Shaping a Minibinder Against a Response Regulatory Domain

A protein surface that mixes exposed hydrophobic side chains with charged ones poses a chemical problem: a binder must cover the first kind without stranding the second away from water or a polar partner. The site considered here, on a response regulatory domain-containing protein from Alphaproteobacteria, sets tyrosines and aliphatic residues among several carboxylates and a lysine.

The target sequence is: MSADPSPGAERRILVVEDEYLIAEYITVTLEDLGYVVVGPAPTVPAAIATIASERMDAVLLDANLAGTSSAPIAAELADRGIPFVVVTGYGTLDLATDALQSAPRINKPFTPADIAAILAKLLTP

The starting design, a minibinder of 90 residues, is: SEKLKEMLEKLKEILSRFRDRVREKEGLFSREEVEELLEDLLEELREEFGVDIGVPVEIEENMSKSDVLFILFLYREAYVEYFERKVEEQ

Predicted structure:
């Protein structure tokens, strides 16, 4: 049985999520998978500040932060060449901007296996 | 709406306490520990909101924190959906 972490063991993932329980779930799941968690950042300003000040390899980006679109965050990530996955709730796809529509998506509710699979795909050169 | 925001805040208060119980657990959860946690959760949700919402969960022996947090996540989503429908019916 391997005791070593997965290929993403030293990869840093920013979590942008305003809902505390979902943020905790994602955080624990990412840590179990061997990732280093940056954030969580619950708001657009907090996420932008974190992106400017911290090193990260990818972002799990909720499409909607307490009623505010995360499109500005997606634009910032695209400008910096930082890959991201858009996390959507039921029905939020119709409200997404063009910037959010081009990224891979994961729908709520999502399992730890869903997180593992999409991040492995996102981080594969 | 203000009524939806009030219900969501009460749900957050309940789930925060249960998230804290999960966070503080050492090691894996036994089946009995998960069953007890869920029984307590459902009792608080019923007392606060007056409704039981069926969430299809499978409780197993030796569940991780992320497994149990996922169950809490499913209950959150179910109650949010219920609150949204309830408000729309008013």
């Amino acid at each position: 049985m391997s005791a070593d972490p997965s290929p993403g063991a030293e990869r840093r993932i920013l979590v942008v999520e305003d809902e505390y329980l979902i943020a905790e779930y994602i955080t624990v799941t990412l840590e179990d998978l061997g990732y280093v968690v940056v954030g969580p950042a619950p708001t657009v300003p907090a996420a932008i500040a974190t992106i400017a000040s911290e090193r990260m390899d990818a972002v799990l980006l909720d499409a909607n932060l307490a009623g505010t679109s995360s499109a500005p965050i997606a634009a910032e990530l695209a400008d910096r060449g930082i890959p991201f996955v858009v996390v959507t709730g039921y029905g939020t796809l119709d409200l997404a901007t063009d910037a959010l529509q081009s990224a891979p998506r994961i729908n709520k509710p999502f399992t730890p296996a869903d997180i593992a699979a999409i991040l492995a795909k996102l981080l594969t050169p | 709406s203000e009524k939806l925001k009030e219900m969501l805040e009460k749900l957050k208060e309940i789930l925060s306490r249960f998230r804290d119980r999960v966070r503080e657990k050492e090691g894996l959860f036994s089946r009995e520990e998960v069953e007890e946690l869920l029984e307590d959760l459902l009792e608080e949700l019923r007392e606060e909101f007056g409704v039981d919402i069926g969430v299809p969960v499978e409780i197993e022996e030796n569940m991780s924190k992320s497994d149990v947090l996922f169950i809490l996540f499913l209950y959150r989503e179910a109650y949010v959906e219920y609150f949204e429908r309830k408000v729309e019916e008013q």

Every structure and binding outcome described here comes from computation, not from experiment.

Helix 1 of the binder lies against target Tyr20, Leu21 and Glu24. Helix 3 covers target Tyr25 and its neighbours and reaches the target loop from Lys108 to Thr111. Each step makes one or more substitutions in the running best, initially the starting design, and is compared with it. Residues belong to the binder unless marked as the target's.

Step 1, Arg23Met + Phe70His, makes the design less likely to bind, by the model, and is discarded. Met23 in helix 1 touches target Glu24 and Val28 but cannot form arginine's salt bridge to the glutamate. His70 in helix 3 stays against target Tyr25 and Thr111, trading packing on target Phe110 for a hydrogen bond to its backbone. Either the lost charge or the more polar ring could be responsible.

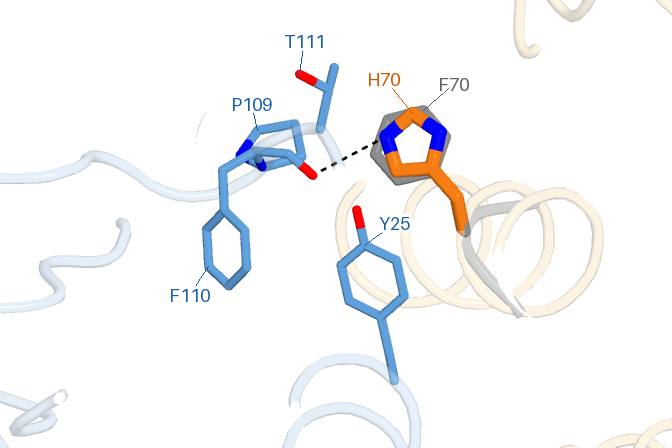
Phe70His is shown beside target Tyr25, Pro109, Phe110 and Thr111, with the old side chain gray, the new one orange and the target's residues blue. In every panel, a dashed line is a polar contact in that particular model; the description keeps to bonds found in a majority of the models.

Step 2 introduces Ser16Asp + Arg19Ala, and the model finds the result more likely to bind. Asp16 still rests on target Tyr20 but gives up serine's hydrogen bonds, while nearby Asp20 gains one to that tyrosine. Ala19 keeps contact with target Tyr20 and Leu21 and no longer reaches target Glu24. Removing the bulky arginine may let helix 1 settle differently, though neither substitution is isolated. Both are carried forward.

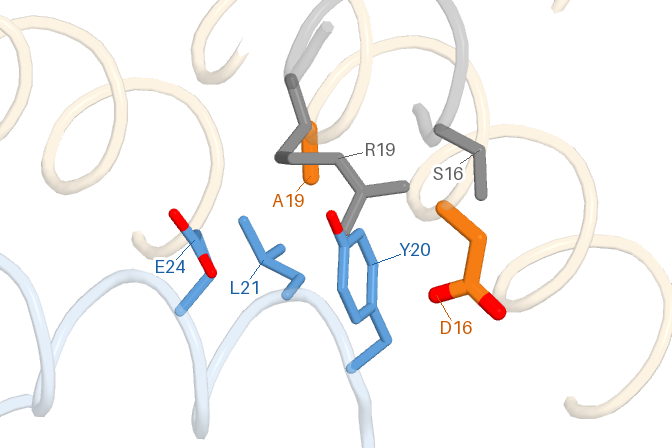
Ser16Asp + Arg19Ala appears with target Tyr20, Leu21 and Glu24.

In step 3, Leu69Asn lowers the modelled likelihood of binding. Leucine in helix 3 spans target Glu24, Tyr25 and Val28, whereas asparagine reaches only the tyrosine. A polar amide is probably a poor cover for this largely nonpolar patch, and Leu69 stays.

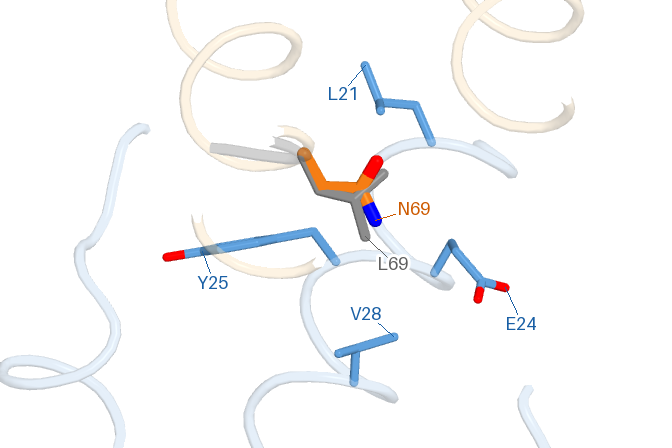
Leu69Asn is drawn with target Leu21, Glu24, Tyr25 and Val28.

Step 4, Asp16Glu, leaves the design about as likely to bind, by the model. Both acids lie against target Tyr20, and the extra methylene finds no new partner. The running best keeps Asp16.

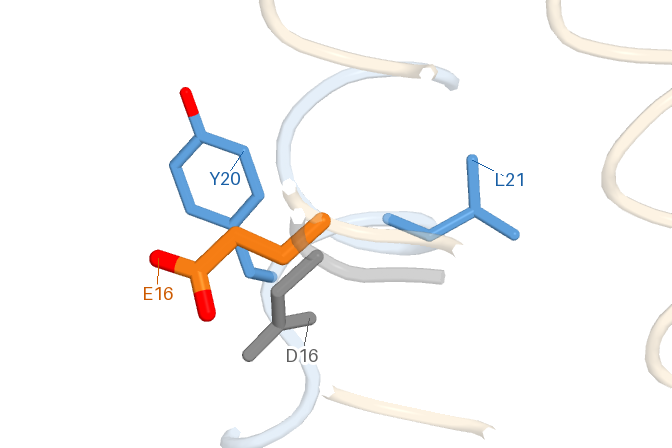
Asp16Glu is shown near target Tyr20 and Leu21.

With Leu15Ile + Phe73Leu in step 5, predicted binding becomes far less likely. Ile15 in helix 1 preserves the contact with target Leu21. In helix 3, Phe73 bridges target Ile22 and Tyr25 and the target loop residues Lys108, Pro109 and Phe110; the smaller leucine picks up target Leu21 but loses the loop. That lost reach is a plausible cause, although isoleucine's branching may also matter. Neither substitution is kept.

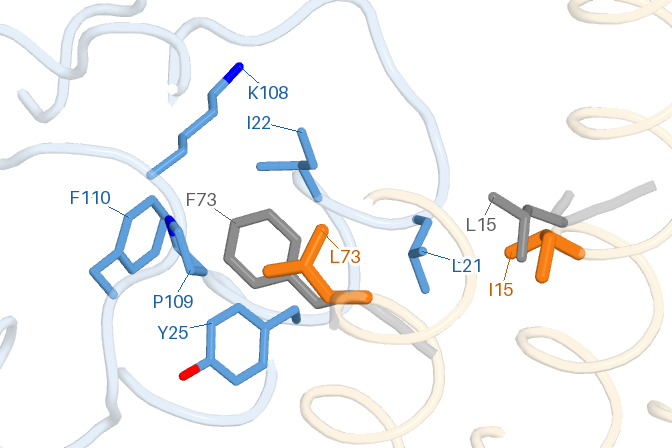
Leu15Ile + Phe73Leu appears with target Leu21, Ile22, Tyr25 and Lys108 to Phe110.

Step 6 tries Ser66Tyr + Leu72Gly, which the model rates far less likely to bind. Tyr66 exchanges a hydrogen bond to target Asp32 for packing against target Tyr25, Val28 and Pro112. Gly72 only grazes target Leu21, which leucine had covered, and Arg76 also loses contact there. Glycine may leave a cavity and loosen helix 3, but its effect cannot be separated from the tyrosine's. The pair is dropped.

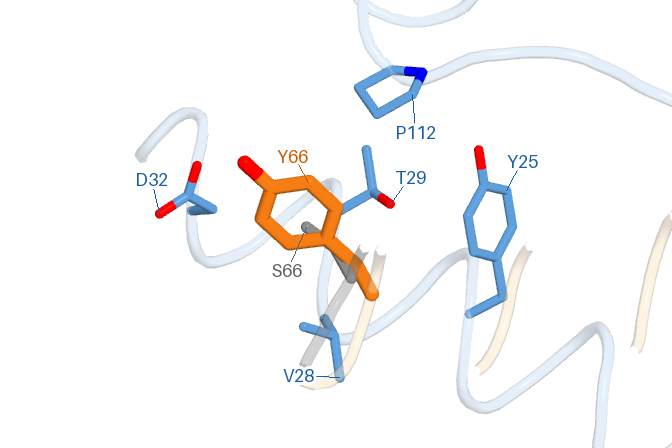
Ser66Tyr is drawn among target Tyr25, Val28, Thr29, Asp32 and Pro112.

Asp16Trp + Arg76Met, in step 7, is far less likely to bind in the model and is set aside. Met76 retains packing on target Leu21 and Ile22 and removes a positive charge near target Lys108, but forfeits the salt bridge to target Glu19. Trp16 hydrogen bonds to that glutamate, while Ala19 loses its hold on target Tyr20 and Leu21. The missing ion pair, crowding by tryptophan, or both could explain the decline.

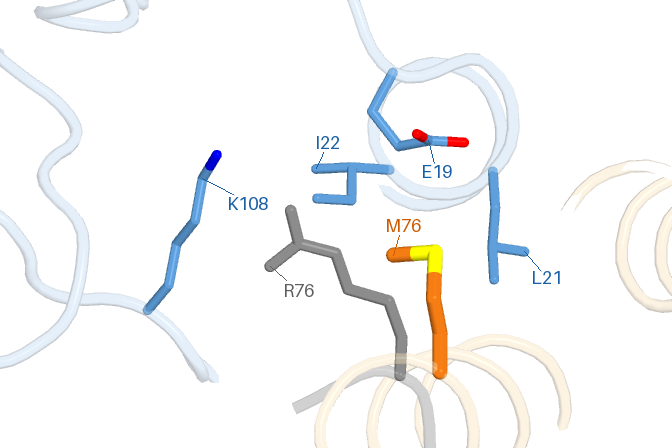
Arg76Met is shown with target Glu19, Leu21, Ile22 and Lys108.

Step 8 makes Leu69Lys + Leu72Val, and the computed chance of binding falls sharply. Lys69 touches target Glu24 and Tyr25 but misses target Val28 and forms no salt bridge. Val72 still meets target Leu21, with a shorter side chain less suited to a helix. Both substitutions may weaken the hydrophobic face of helix 3, and the leucines remain.

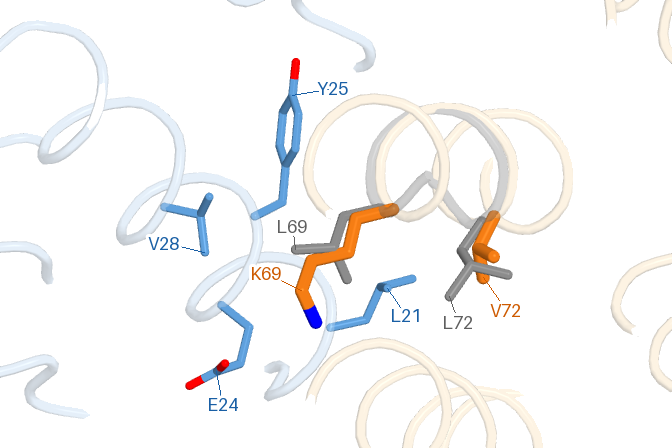
Leu69Lys + Leu72Val appears beside target Leu21, Glu24, Tyr25 and Val28.

In step 9, Glu84Tyr yields a design more likely to bind, by the model. Glutamate, far along helix 3, has no steady contact with the target, whereas tyrosine lies against the target loop residues Tyr90 and Gly91. The broad ring probably helps by extending the interface while leaving existing contacts intact. Tyr84 joins the running best.

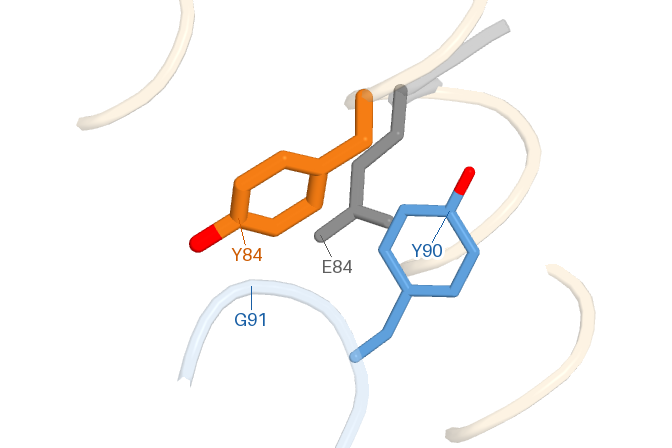
Glu84Tyr is drawn with target Tyr90 and Gly91.

Step 10, Asp20Glu + Asp67Glu, makes predicted binding neither more nor less likely. Glu20 touches target Tyr20 without aspartate's hydrogen bond, and position 67 in helix 3 has no steady contact either way. New bonds from Asp16 to the target Leu21 backbone and from Arg23 to target Glu24 may offset the loss. The running best is unchanged.

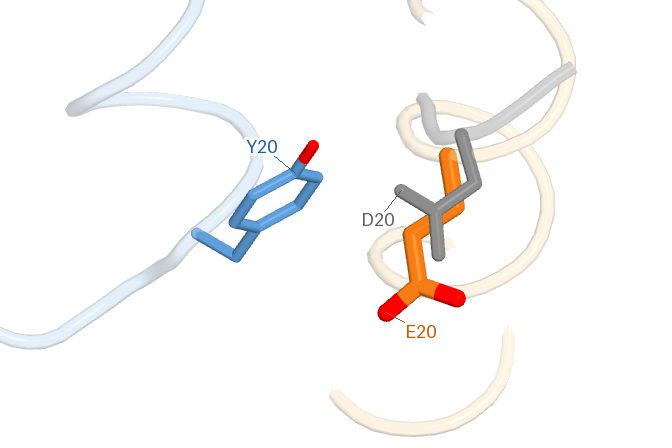
Asp20Glu is shown next to target Tyr20.

Glu81Lys, in step 11, is about as likely to bind in the model and is not adopted. Either side chain at this helix 3 position leans on target Tyr90, suggesting that the contact depends little on the sign of the charge.

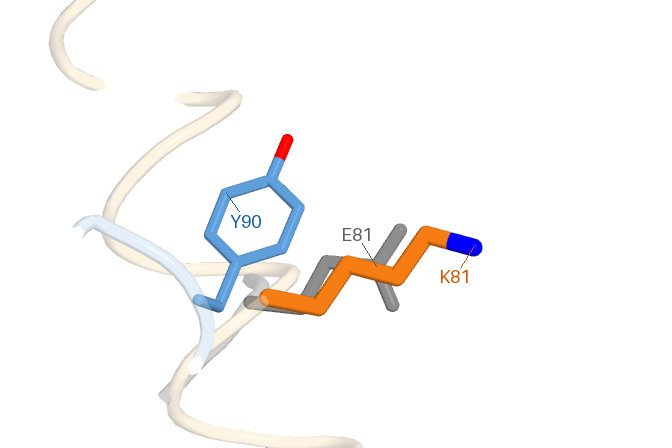
Glu81Lys appears beside target Tyr90.

Step 12 tests Asp20Arg, with no appreciable change in the modelled likelihood of binding. Arginine keeps the packing on target Tyr20 and loses the hydrogen bond, while Asp16 and Arg23 gain the same interactions as in step 10. The position seems to accept either charge, and the running best stands.

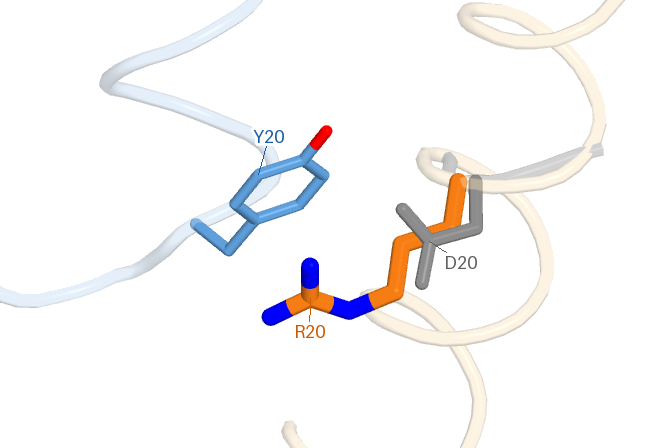
Asp20Arg is drawn against target Tyr20.

After Leu74Met in step 13, the model finds binding about equally likely. Methionine loses leucine's contact with target Pro109, while Ser66 hydrogen bonds to target Asp32 and Arg76 packs against target Glu19. The proline contact may be minor, or these gains along helix 3 may balance it. Leu74 is retained.

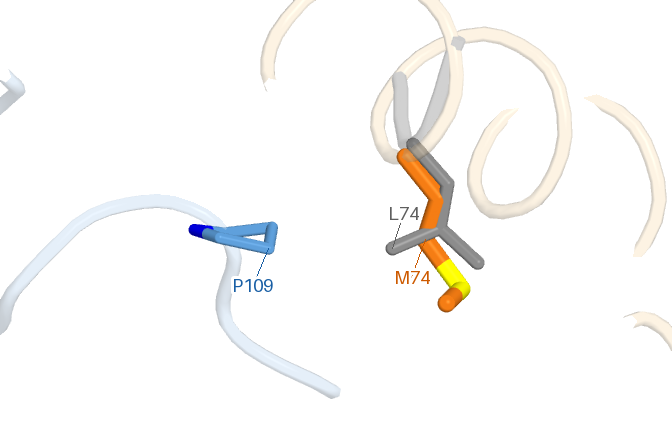
Leu74Met is shown near target Pro109.

Step 14, Phe73Tyr, makes the design far less likely to bind, by the model. The ring keeps most of its partners, loses target Lys108 and gains a hydrogen bond to the backbone of target Phe110. These contacts alone do not explain so large a drop. The added hydroxyl may be costly to bury or may displace a closely fitted ring. Phe73 stays.

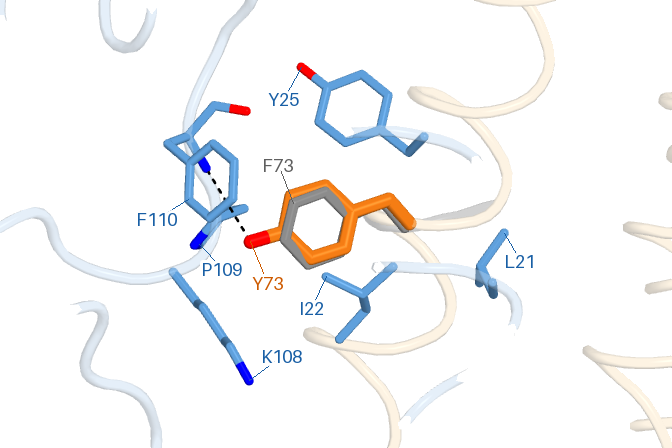
Phe73Tyr appears among target Leu21, Ile22, Tyr25 and Lys108 to Phe110.

Step 15 combines Ala19Val + Ser66Ala + Leu69Phe, and the predicted likelihood of binding holds level. Val19 adds contact with target Glu24 and Phe69 with target Leu21, while Ala66, like serine, only brushes the target helix. Larger nonpolar groups seem tolerated at 19 and 69, but the added contacts bring no net benefit, and the set is not kept.

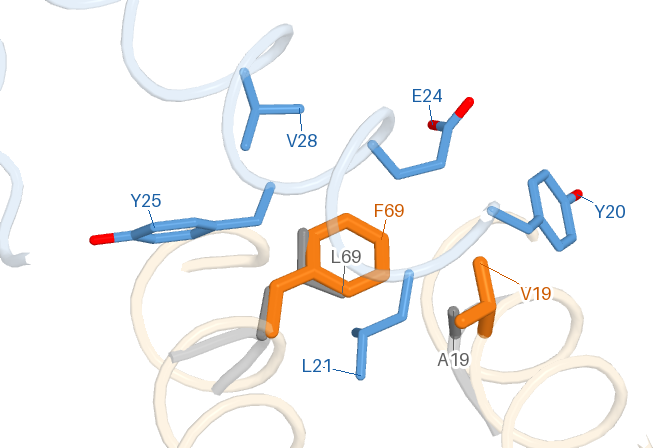
Ala19Val + Leu69Phe is drawn with target Tyr20, Leu21, Glu24, Tyr25 and Val28.

In step 16, Asp20Met leaves the design about as likely to bind, by the model, and is passed over. Methionine rests on target Tyr20 without a hydrogen bond, while Asp16 bonds to the backbone of target Tyr20 and Leu21. Position 20 apparently needs no charge at all.

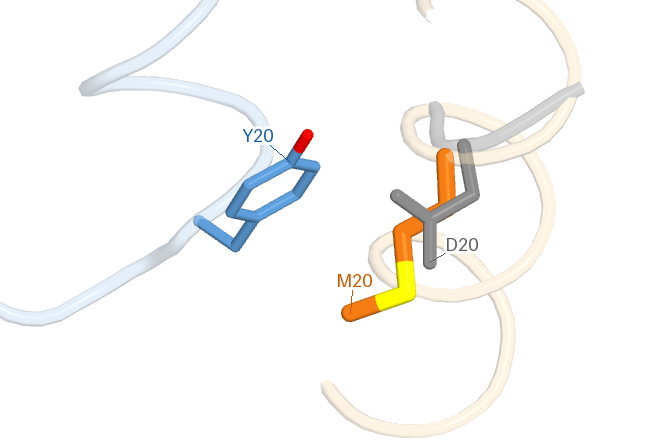
Asp20Met is shown beside target Tyr20.

Step 17 introduces Asp20Arg + Arg23Ser + Ser66Val, which the model rates more likely to bind. Arg20 keeps only the packing on target Tyr20. Ser23 touches and hydrogen bonds to both target Tyr20 and Glu24, where arginine bonded only to the tyrosine. Val66 settles against target Tyr25, which serine scarcely reached. Asp16 gains bonds to the target backbone, though it now lies near the like charge of target Glu19, and Leu69 loses target Val28. Since Asp20Arg alone is neutral, the gain probably involves one or both of its companions. All three are kept.

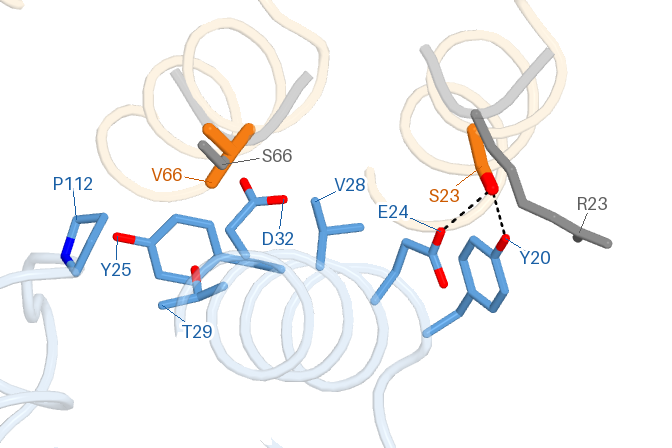
Arg23Ser + Ser66Val appears with target Tyr20, Glu24, Tyr25, Val28, Thr29, Asp32 and Pro112.

The overall best carries Ser16Asp + Arg19Ala + Asp20Arg + Arg23Ser + Ser66Val + Glu84Tyr. By the model, it is far more likely to bind than the starting design, and its interface is predicted with confidence.

Its sequence is: SEKLKEMLEKLKEILDRFARRVSEKEGLFSREEVEELLEDLLEELREEFGVDIGVPVEIEENMSKVDVLFILFLYREAYVEYFYRKVEEQ

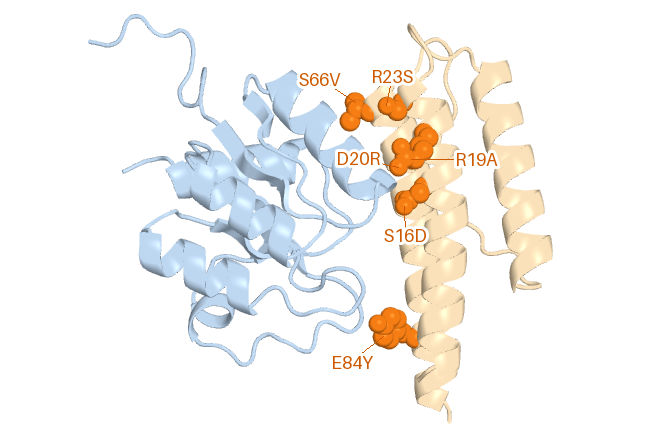
The whole final complex shows the target in pale blue and the binder in pale orange, with side chains that differ from the start as orange spheres.

The predictions favor a hydrophobic face on helix 3, with Phe73 bridging the target's helix and loop, a sizeable nonpolar residue at 69 against target Tyr25, and Tyr84 reaching target Tyr90 and Gly91. Evidence from paired substitutions also supports keeping Phe70, Leu72 over target Leu21, and Arg76 paired with target Glu19. Around target Tyr20 and Glu24, the favored combinations place an acid at 16, a small nonpolar residue at 19 and a hydrogen-bonding serine at 23, with valine at 66 meeting target Tyr25 nearby. Positions 20, 74 and 81 tolerate the alternatives tried. The predictions disfavor a hydroxyl on the ring at 73 and a polar residue at 69 and, less certainly, shrinking 72 or 73 or removing the charge at 76.